The surface this antibody Fv covers is a stretch of beta strands and flanking loops, with exposed hydrophobic side chains among charged ones. It belongs to the MATH domain of Arabidopsis thaliana At2g42470, a MATH domain and coiled-coil domain-containing protein. All structures and binding outcomes here are computed, not measured.

Target: QTSFTFEIDNFLEKGDAISPIFISGGCEWFIRVWQIEDHLAVTLSVPNLESLRYGWERRTKYSFIVLNQSGRELERTFEVEGLFCTELLEWCHPKVMPTNKLQEVCLENNKLIIEVQV

Starting antibody: VH: QVQLVQSGAEVKKPGASVKVSCKGSGYTSTNDVVHWVRQAPGQRLEWIGEILLNNIVKYYNQKFKGRVTLTVDISASTAYMELSSLRSEDTAVYYCARSPYFYSPKSYSVVWGQGTLVTVSS VL: DVVMTQSPLSLPVTPGEPASISCRSSQSLLHPFGFTLLNWYLQKPGQSPQLLIYGVSYRASGVPDRFSGSGSGTDFTLKISRVEAEDVGVYYCMQSTYFPRTFGQGTKVEIK

Folding the sequences together gives this model.
Amino acid sequence: QTSFTFEIDNFLEKGDAISPIFISGGCEWFIRVWQIEDHLAVTLSVPNLESLRYGWERRTKYSFIVLNQSGRELERTFEVEGLFCTELLEWCHPKVMPTNKLQEVCLENNKLIIEVQV
Amino acid sequence: QVQLVQSGAEVKKPGASVKVSCKGSGYTSTNDVVHWVRQAPGQRLEWIGEILLNNIVKYYNQKFKGRVTLTVDISASTAYMELSSLRSEDTAVYYCARSPYFYSPKSYSVVWGQGTLVTVSS
Amino acid sequence: DVVMTQSPLSLPVTPGEPASISCRSSQSLLHPFGFTLLNWYLQKPGQSPQLLIYGVSYRASGVPDRFSGSGSGTDFTLKISRVEAEDVGVYYCMQSTYFPRTFGQGTKVEIK
């Protein structure tokens, strides 16, 4: 299982962020980090469908981790197995971290650091 | 410019291509999506595809795969939809629309262009 | 493709009375860790569509509170508590949970 780390400056001001495309397990992915109601949410999405075979599927285990500046885990989602396909290109964890905790994390140095393990 | 402004109506012959432009503002450093939707006379709205402005990820309705190309000129804040190998059933009003990728707390909006009539006739 | 089916397709109303529009999807729009991405649009005669309701029940900015949305799974409803003359047009539900994004057939609301 490989991981990708996405650092977001000024997240409280921006309210959301979209990562660059990254490669894990020989597949392209991207994440969106956003907020809904009273939680931080993270979505894992599949890009570049035109390069994929008709009828493609990806059965993928993934999880999200919020890190502090020193790389220590602050929150971790349970590992989930998602089936991605042309009809269902993204899966969202809507409750990664409560908003009040998110505010404390971002005040430290105005950064939000998300690791995705795919 | 508060709204999305689309290019003017077009009349095309079968087999030709059409490229519709959709000018907005503030495409630099945005997480918004430009959607393309069409409406044939008397028919329901039909989603063509969308392009994410941040990382230029594109999604297409498979019905149009191979015939539609979505592009964007970020510095000009203009999105484009090109449809090739036109048929008479492609006669429709083509709309662009801009929205956030997902709704954010307490706000979500969709801004639509005025529509571009494309007529395909022999 | 997820088929969206609206009922009724034509809805004559008297101003001041309530109206209700049903939208049914061919499969559940509930994603295990996602939201139900079901929107309602109004297309007034000669105009582009405009967003009324997003995420099943959230009113878009500037939309009067006489409009409300509800539902889950495969069954969704748009209600207008007191129809006004400016509410005429074609109402569409749209799902964005699955690709391709798909619209219902539309419900034409007209006075009388």
């Amino acid at each position: 299982q490989t991981s990708f780390t996405f650092e977001i400056d000024n997240f409280l001001e921006k309210g959301d962020a979209i990562s660059p495309i990254f490669i894990s397990g020989g597949c392209e992915w991207f994440i969106r980090v956003w907020q809904i109601e009273d939680h931080l949410a993270v979505t894992l999405s599949v890009p570049n469908l035109e390069s994929l075979r008709y009828g493609w599927e990806r059965r993928t285990k993934y999880s999200f981790i919020v890190l502090n500046q020193s790389g220590r885990e602050l929150e971790r989602t349970f590992e989930v197995e998602g089936l991605f396909c042309t009809e269902l290109l993204e899966w969202c964890h809507p409750k990664v971290m409560p908003t009040n905790k998110l505010q404390e994390v971002c005040l430290e140095n105005n950064k939000l650091i998300i690791e995705v393990q795919v | 410019q508060v709204q999305l402004v689309q290019s003017g109506a077009e009349v095309k012959k079968p087999g030709a291509s059409v490229k519709v432009s959709c000018k907005g503002s503030g495409y630099t450093s945005t997480n918004d999506v430009v959607h393309w939707v069409r409406q044939a006379p008397g028919q329901r709205l039909e989603w063509i595809g969308e392009i994410l402005l941040n990382n230029i990820v594109k999604y297409y309705n498979q019905k149009f795969k191979g015939r539609v190309t979505l592009t964007v000129d970020i510095s000009a804040s203009t999105a484009y939809m090109e449809l090739s190998s036109l048929r008479s059933e492609d006669t429709a009003v083509y709309y662009c629309a801009r929205s956030p990728y997902f709704y954010s707390p307490k706000s979500y909006s969709v801004v639509w262009g005025q529509g571009t009539l494309v007529t395909v006739s022999s | 493709d997820v088929v969206m089916t609206q009922s009724p397709l034509s809805l004559p109303v008297t101003p001041g009375e309530p109206a209700s529009i049903s939208c049914r999807s061919s499969q559940s729009l509930l994603h295990p860790f996602g939201f139900t991405l079901l929107n309602w649009y109004l297309q007034k005669p000669g105009q582009s569509p405009q967003l009324l309701i997003y995420g099943v029940s959230y009113r878009a900015s500037g939309v009067p509170d006489r409009f409300s949305g509800s539902g889950s799974g495969t069954d969704f409803t748009l209600k207008i508590s007191r129809v006004e003359a400016e509410d005429v047009g074609v109402y569409y539900c749209m799902q964005s949970t699955y690709f391709p994004r798909t619209f219902g057939q539309g419900t034409k609301v007209e006075i009388k």

Numbering is sequential along each chain. Antibody residues are marked heavy or light, and unmarked residues are the target's. Each candidate is built from and compared with the reference, the best design so far, which changes only when beaten.

Problem: Heavy Y59I and Y103V with light F99L: good idea or bad idea for binding?

Solution: Bad idea; predicted binding drops sharply. In the reference, heavy Tyr59 hydrogen-bonds to the Val46 backbone and joins light Phe99 against Leu89, while heavy Tyr103 grazes Trp34. Isoleucine lacks tyrosine's hydroxyl, but without a reliable pose the cause stays uncertain.

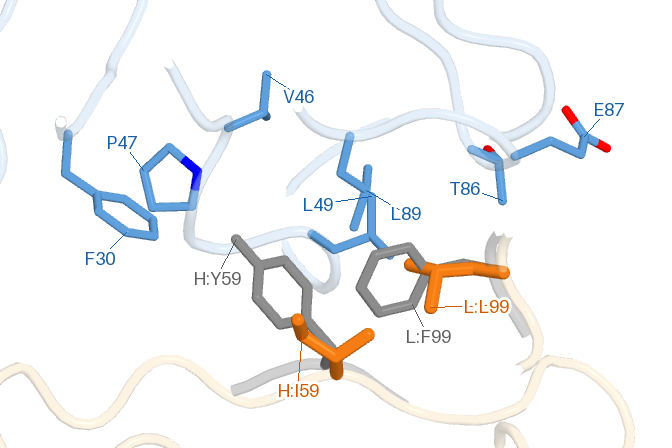
Light F99L and heavy Y59I near Val46, Glu87 and Leu89, with old side chains gray, new ones orange and target residues blue. Dashes in these pictures mark polar contacts in a single prediction; the text goes by what most predictions agree on, which may be fewer bonds.

Problem: Is binding diminished by heavy P100W and F102Y?

Solution: No, it is predicted to be undiminished. Heavy position 100 has no lasting contact either way. The pose shifts, and heavy Tyr102 loses phenylalanine's packing against Arg32, Trp34, Thr43 and Glu90, suggesting that this packing is dispensable.

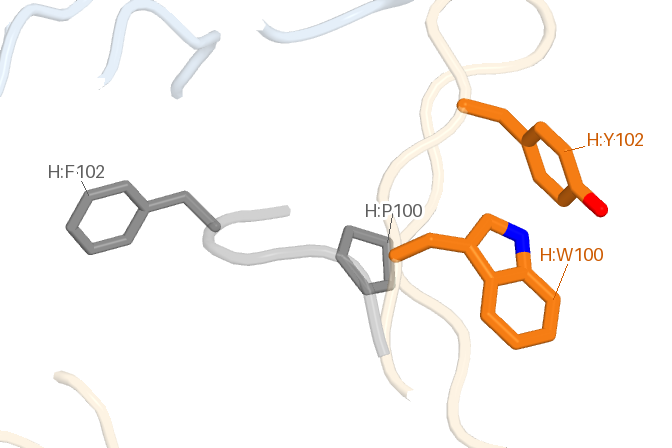
Heavy F102Y and P100W, with the old binder laid onto the new pose.

Problem: Do heavy N55G and Y101F with light F35Y weaken the interaction?

Solution: Yes, the modelled interaction weakens, and no dependable pose emerges. Previously heavy Asn55 met Ile18, light Phe35 met Ile36, and heavy Tyr101 hydrogen-bonded to Glu90. Removing that tyrosine's hydroxyl may contribute.

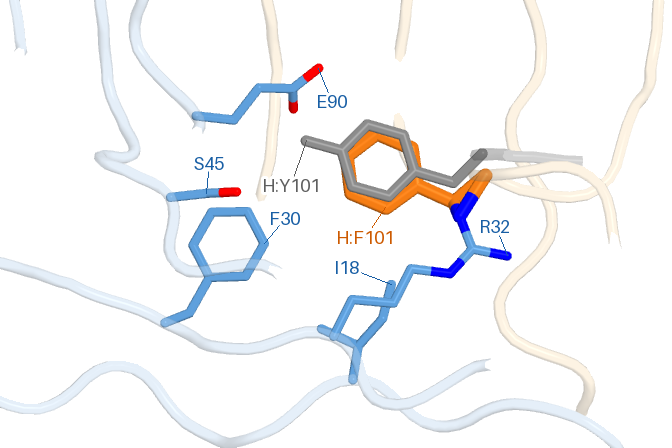
Heavy Y101F near Phe30, Arg32 and Glu90.

Problem: With heavy V57I and light P32G and Y98H, is binding tightened or loosened?

Solution: Greatly loosened, by the look of the prediction. The reference sets heavy Val57 against Ile21, Phe30 and Pro47, light Pro32 against Trp91, and light Tyr98 against Glu87 and Leu88. The candidate cannot be placed reliably, so its contacts are unknown.

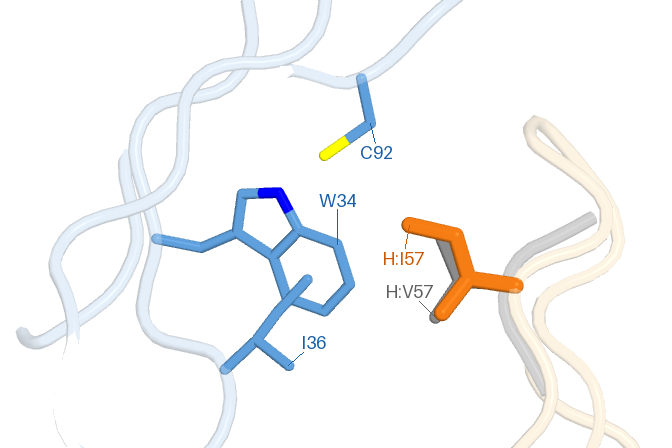
Heavy V57I near Trp34, Ile36 and Cys92, with the old binder laid onto the new pose.

Problem: Can light H31N and Y98F be regarded as beneficial?

Solution: No, they are computed to be inconsequential. Light Asn31 gives up histidine's contact with Leu88. Light Phe98 still lies against Glu87 and Leu88, so the ring seems sufficient without its hydroxyl.

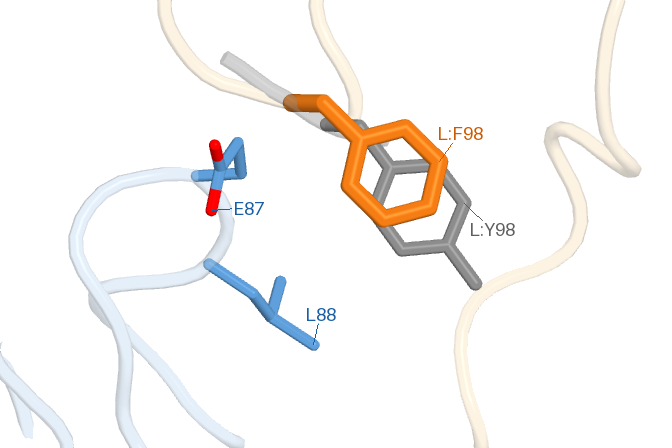
Light Y98F beside Glu87 and Leu88.

Problem: Heavy Y103F with light H31K: good idea or bad?

Solution: Neither, really; predicted binding holds steady. Either ring at heavy position 103 only brushes Trp34. Light Lys31 skims Leu88 where histidine packed, again suggesting a minor contact.

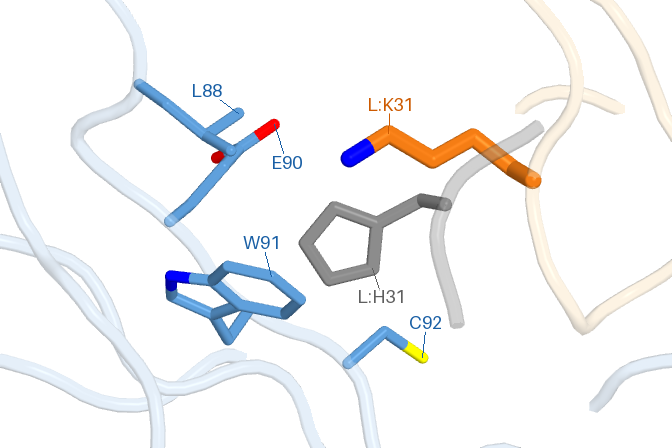
Light H31K near Leu88 and Trp91.

Problem: Is binding diminished by heavy N54M and N55I with light H31S?

Solution: No, predicted binding is enhanced, and this becomes the reference. In CDR-H2, heavy Ile55 keeps the Ile18 contact and reaches Phe30, while heavy Met54 leaves Ile18. Light Ser31 releases Leu88, but light Phe33 gains Trp91 and light Phe35 gains Cys92. Added hydrophobic packing may help, though no mutation is isolated.

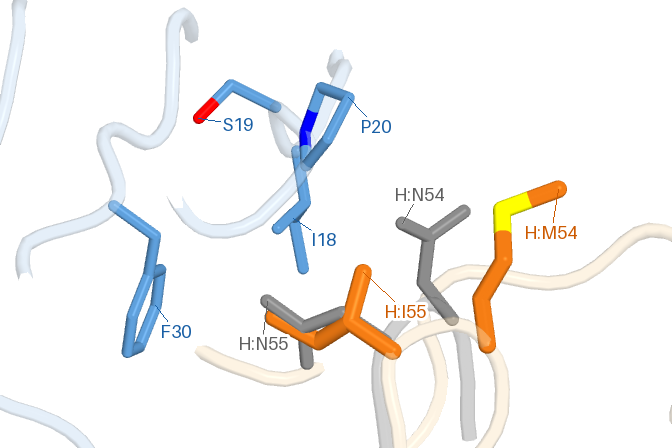
Heavy N55I and N54M near Ile18 and Phe30.

Problem: Do heavy I55Y and F102S with light Y98R weaken the interaction?

Solution: Yes, severely in the model, leaving no trustworthy pose. Heavy Ile55 had rested on Ile18 and Phe30, heavy Phe102 on Arg32 and Trp34, and light Tyr98 on Leu88. Charged arginine plausibly suits that leucine poorly.

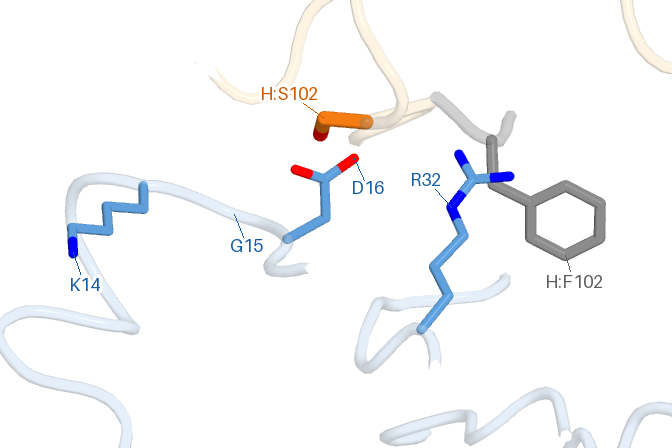
Heavy F102S near Asp16 and Arg32, with the old binder laid onto the new pose.

Problem: With heavy I55L and light S31G and S96G, is binding tightened or loosened?

Solution: Loosened, the prediction suggests. Heavy Leu55 retains Ile18 and Phe30 and adds Ser19. Neither light position holds the target before or after, yet light Phe33 loses Trp91 and light Phe35 loses Cys92. The glycines may make these loops too flexible.

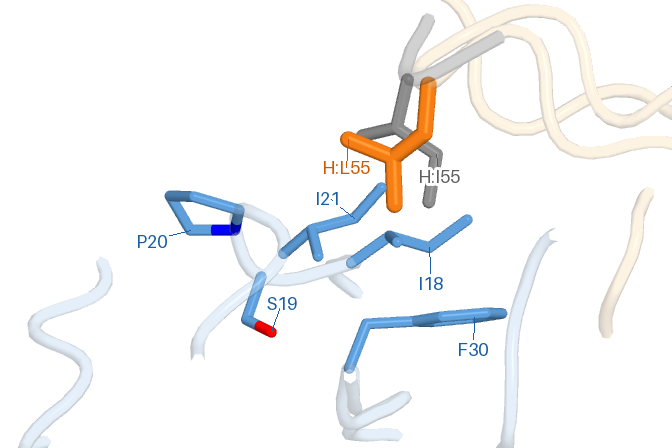
Heavy I55L near Ile18, Ser19 and Phe30.

Problem: Can heavy I55N with light F35Y be regarded as beneficial?

Solution: Yes, slightly, as modelled, and both carry forward. Heavy Asn55 trades hydrophobic packing for a hydrogen bond to the Ser19 backbone. Light Tyr35, in CDR-L1, keeps Trp34, Ile36 and Cys92 but loses Pro94. Heavy Asn31 also gains a bond to the Ile18 backbone, so polar pairing with this loop may help.

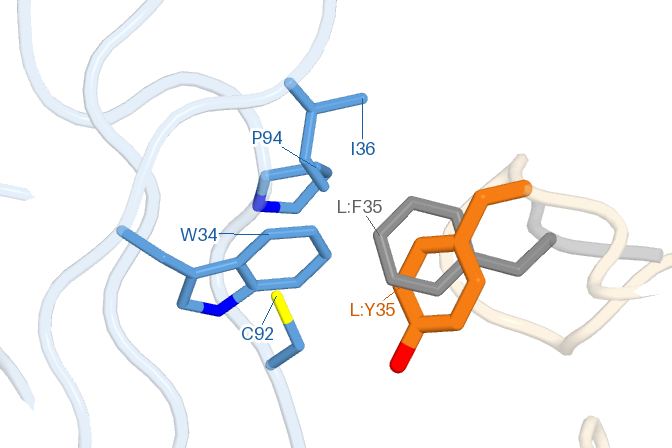
Light F35Y beside Trp34, Ile36 and Cys92.

Problem: Heavy M54N and Y101F with light Y98H: good idea or bad?

Solution: Bad idea; computed binding drops. Heavy Asn54 adds a hydrogen bond to the Ile18 backbone. However, heavy Phe101 loses the Glu90 bond and Phe30 packing, and light His98 leaves Leu88, losses that apparently outweigh the gain.

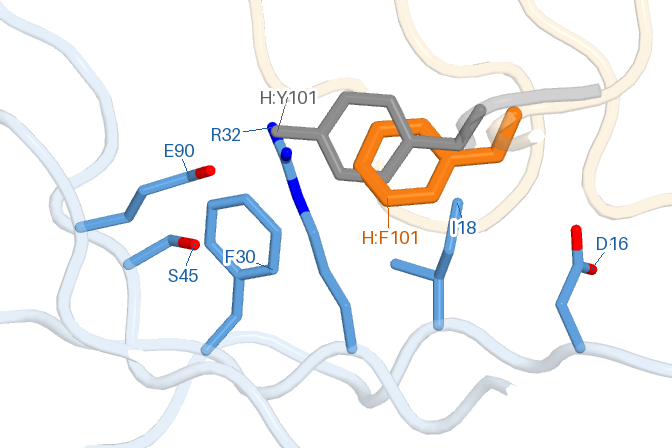
Heavy Y101F near Ile18, Phe30, Arg32 and Glu90.

Problem: Is binding diminished by heavy N55L and I56G with light Y35F?

Solution: Probably, according to the prediction. Heavy Leu55 exchanges the Ser19 bond for packing on Ile18 and Phe30, heavy Gly56 newly grazes Asn48, and light Phe35 adds Pro94. Heavy Asn31 loses Asp16 and Ala17, a possible cost.

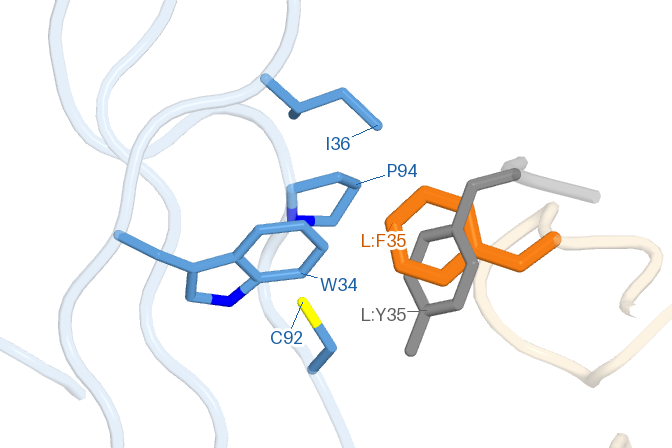
Light Y35F near Trp34, Ile36, Cys92 and Pro94.

Problem: Do heavy V57F and Y101Q with light F99R weaken the interaction?

Solution: Yes, it is predicted to be far weaker, with no reliable pose. Phenylalanine may crowd heavy Val57's site among Ile21, Phe30 and Pro47. Glutamine removes heavy Tyr101's ring from Ile18, Phe30 and Arg32, and arginine brings charge where light Phe99 met Leu89.

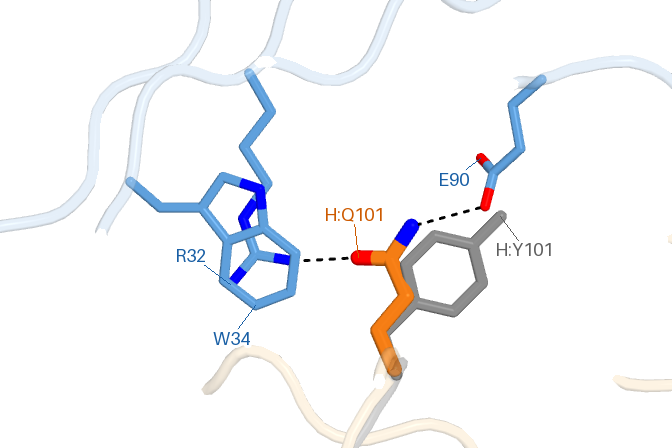
Heavy Y101Q near Arg32, Trp34 and Glu90, with the old binder laid onto the new pose.

Problem: With heavy M54W and Y101D and light F33Y, is binding tightened or loosened?

Solution: Much loosened, going by the model. Heavy Trp54 adds a bond to the Ile18 backbone. Heavy Asp101 forms a salt bridge with Arg32 but loses Phe30 and Glu90, while light Tyr33 bonds to Glu90 and loses Trp91. The new polar contacts may not repay the lost packing.

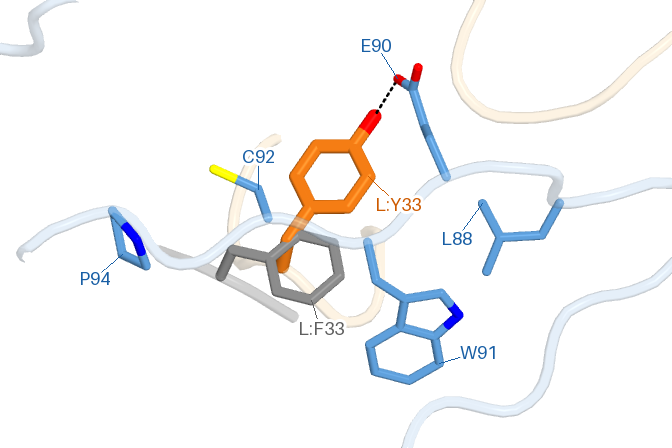
Light F33Y near Glu90, Trp91 and Cys92.

Problem: Can heavy M54N with light Y35F be regarded as beneficial?

Solution: No, the predicted effect is negligible. Heavy Asn54 still meets Ile18, and light Phe35 still covers Trp34, Ile36 and Cys92. Both positions seem to accept either side chain.

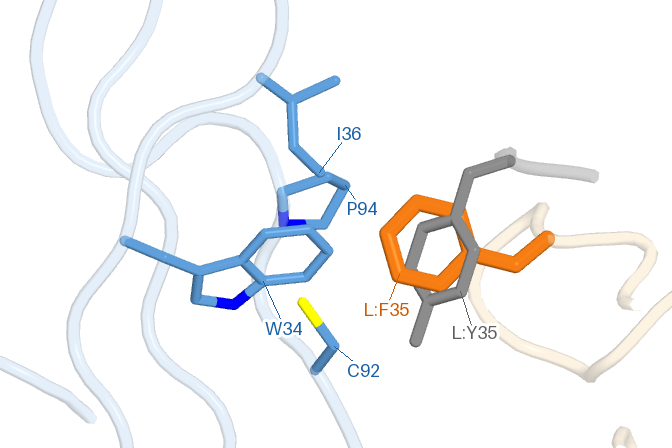
Light Y35F beside Trp34, Ile36 and Cys92.

Problem: Heavy F102A and P105R with light F99L: good idea or bad?

Solution: Good idea; predicted affinity rises, and all three enter the reference. In CDR-H3, heavy Ala102 gives up Arg32, keeps Trp34 and hydrogen-bonds through its backbone to Asp16, perhaps because a small side chain allows a closer approach. Heavy Arg105, like proline, only brushes Glu37, and light Leu99 retains Leu89. The credit cannot be divided.

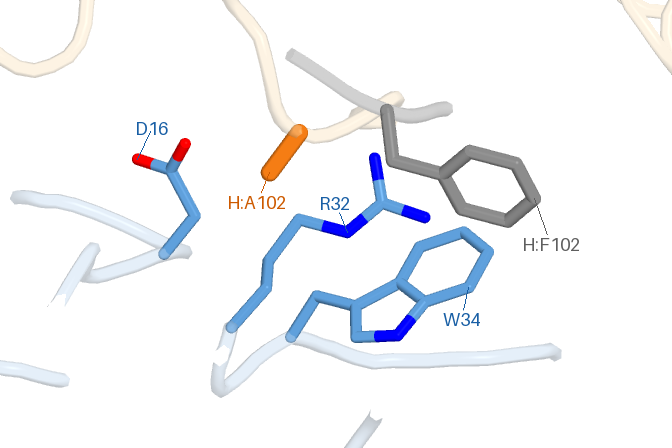
Heavy F102A near Asp16, Arg32 and Trp34.

Problem: Is binding diminished by heavy L52V, Y101D and A102H?

Solution: No, modelled binding is about the same. Heavy Val52 keeps Ile18 but loses Phe30, heavy Asp101 replaces a backbone bond to Arg32 with a salt bridge, and heavy His102 trades Asp16 for Arg32. Heavy Arg105 now engages Glu37, so gains and losses may cancel.

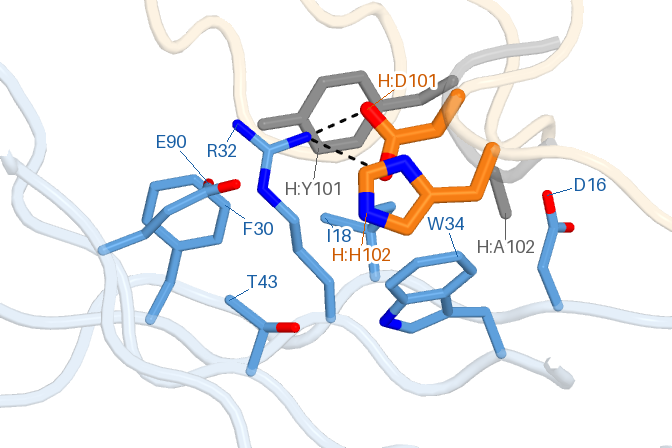
Heavy Y101D and A102H near Asp16, Arg32 and Trp34.

Problem: Do heavy M54N and light Y98H and L99F weaken the interaction?

Solution: Yes, the predicted loss is large. Heavy Asn54 keeps Ile18, light Phe99 keeps Leu89, and light His98 loses only a faint touch on Glu87. These contacts do not explain the drop, though every candidate carrying light His98 fares worse.

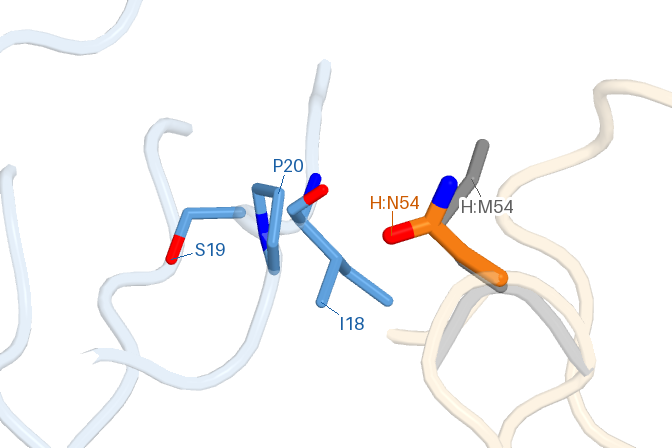
Heavy M54N near Ile18, Ser19 and Pro20.

The best design carries heavy N54M, F102A and P105R with light H31S, F35Y and F99L. It is predicted to bind far better than the start, through a confidently modelled interface.

Final antibody: VH: QVQLVQSGAEVKKPGASVKVSCKGSGYTSTNDVVHWVRQAPGQRLEWIGEILLMNIVKYYNQKFKGRVTLTVDISASTAYMELSSLRSEDTAVYYCARSPYAYSRKSYSVVWGQGTLVTVSS VL: DVVMTQSPLSLPVTPGEPASISCRSSQSLLSPFGYTLLNWYLQKPGQSPQLLIYGVSYRASGVPDRFSGSGSGTDFTLKISRVEAEDVGVYYCMQSTYLPRTFGQGTKVEIK

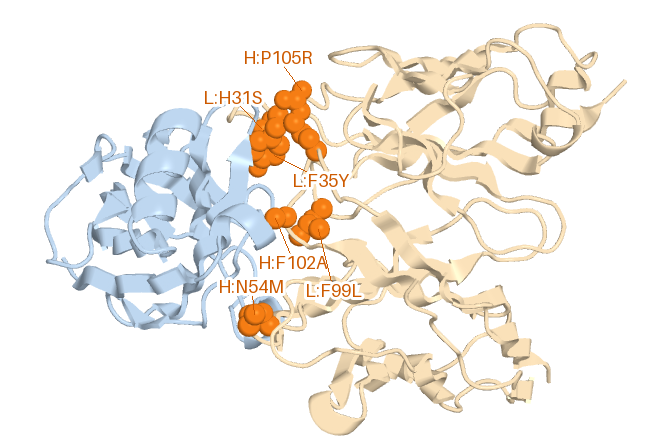
The final complex, target pale blue and binder pale orange, with side chains that differ from the start as orange spheres.

The predictions favor hydrophobic packing edged by backbone hydrogen bonds. Aliphatic heavy Leu52 and Val57 cover the patch around Phe30, and heavy Tyr59 bonds to Val46 while sharing Leu89 with light Leu99. Aromatic light Phe33 and Tyr35 cover Trp91, Cys92, Trp34 and Ile36. Polar heavy Asn31 and Asn55 bond to the backbone of the Asp16 to Ser19 loop. Heavy Tyr101 lies on Ile18 and Arg32, and heavy position 102 can be small.

They also favor tyrosine or phenylalanine at light position 98 over histidine or arginine. Other things to avoid are new loop glycines, extra bulk at heavy 57 and arginine at light 99. Replacing heavy Tyr101 is risky, although aspartate is tolerated in one setting. Because the mutations come in groups, each preference remains an inference.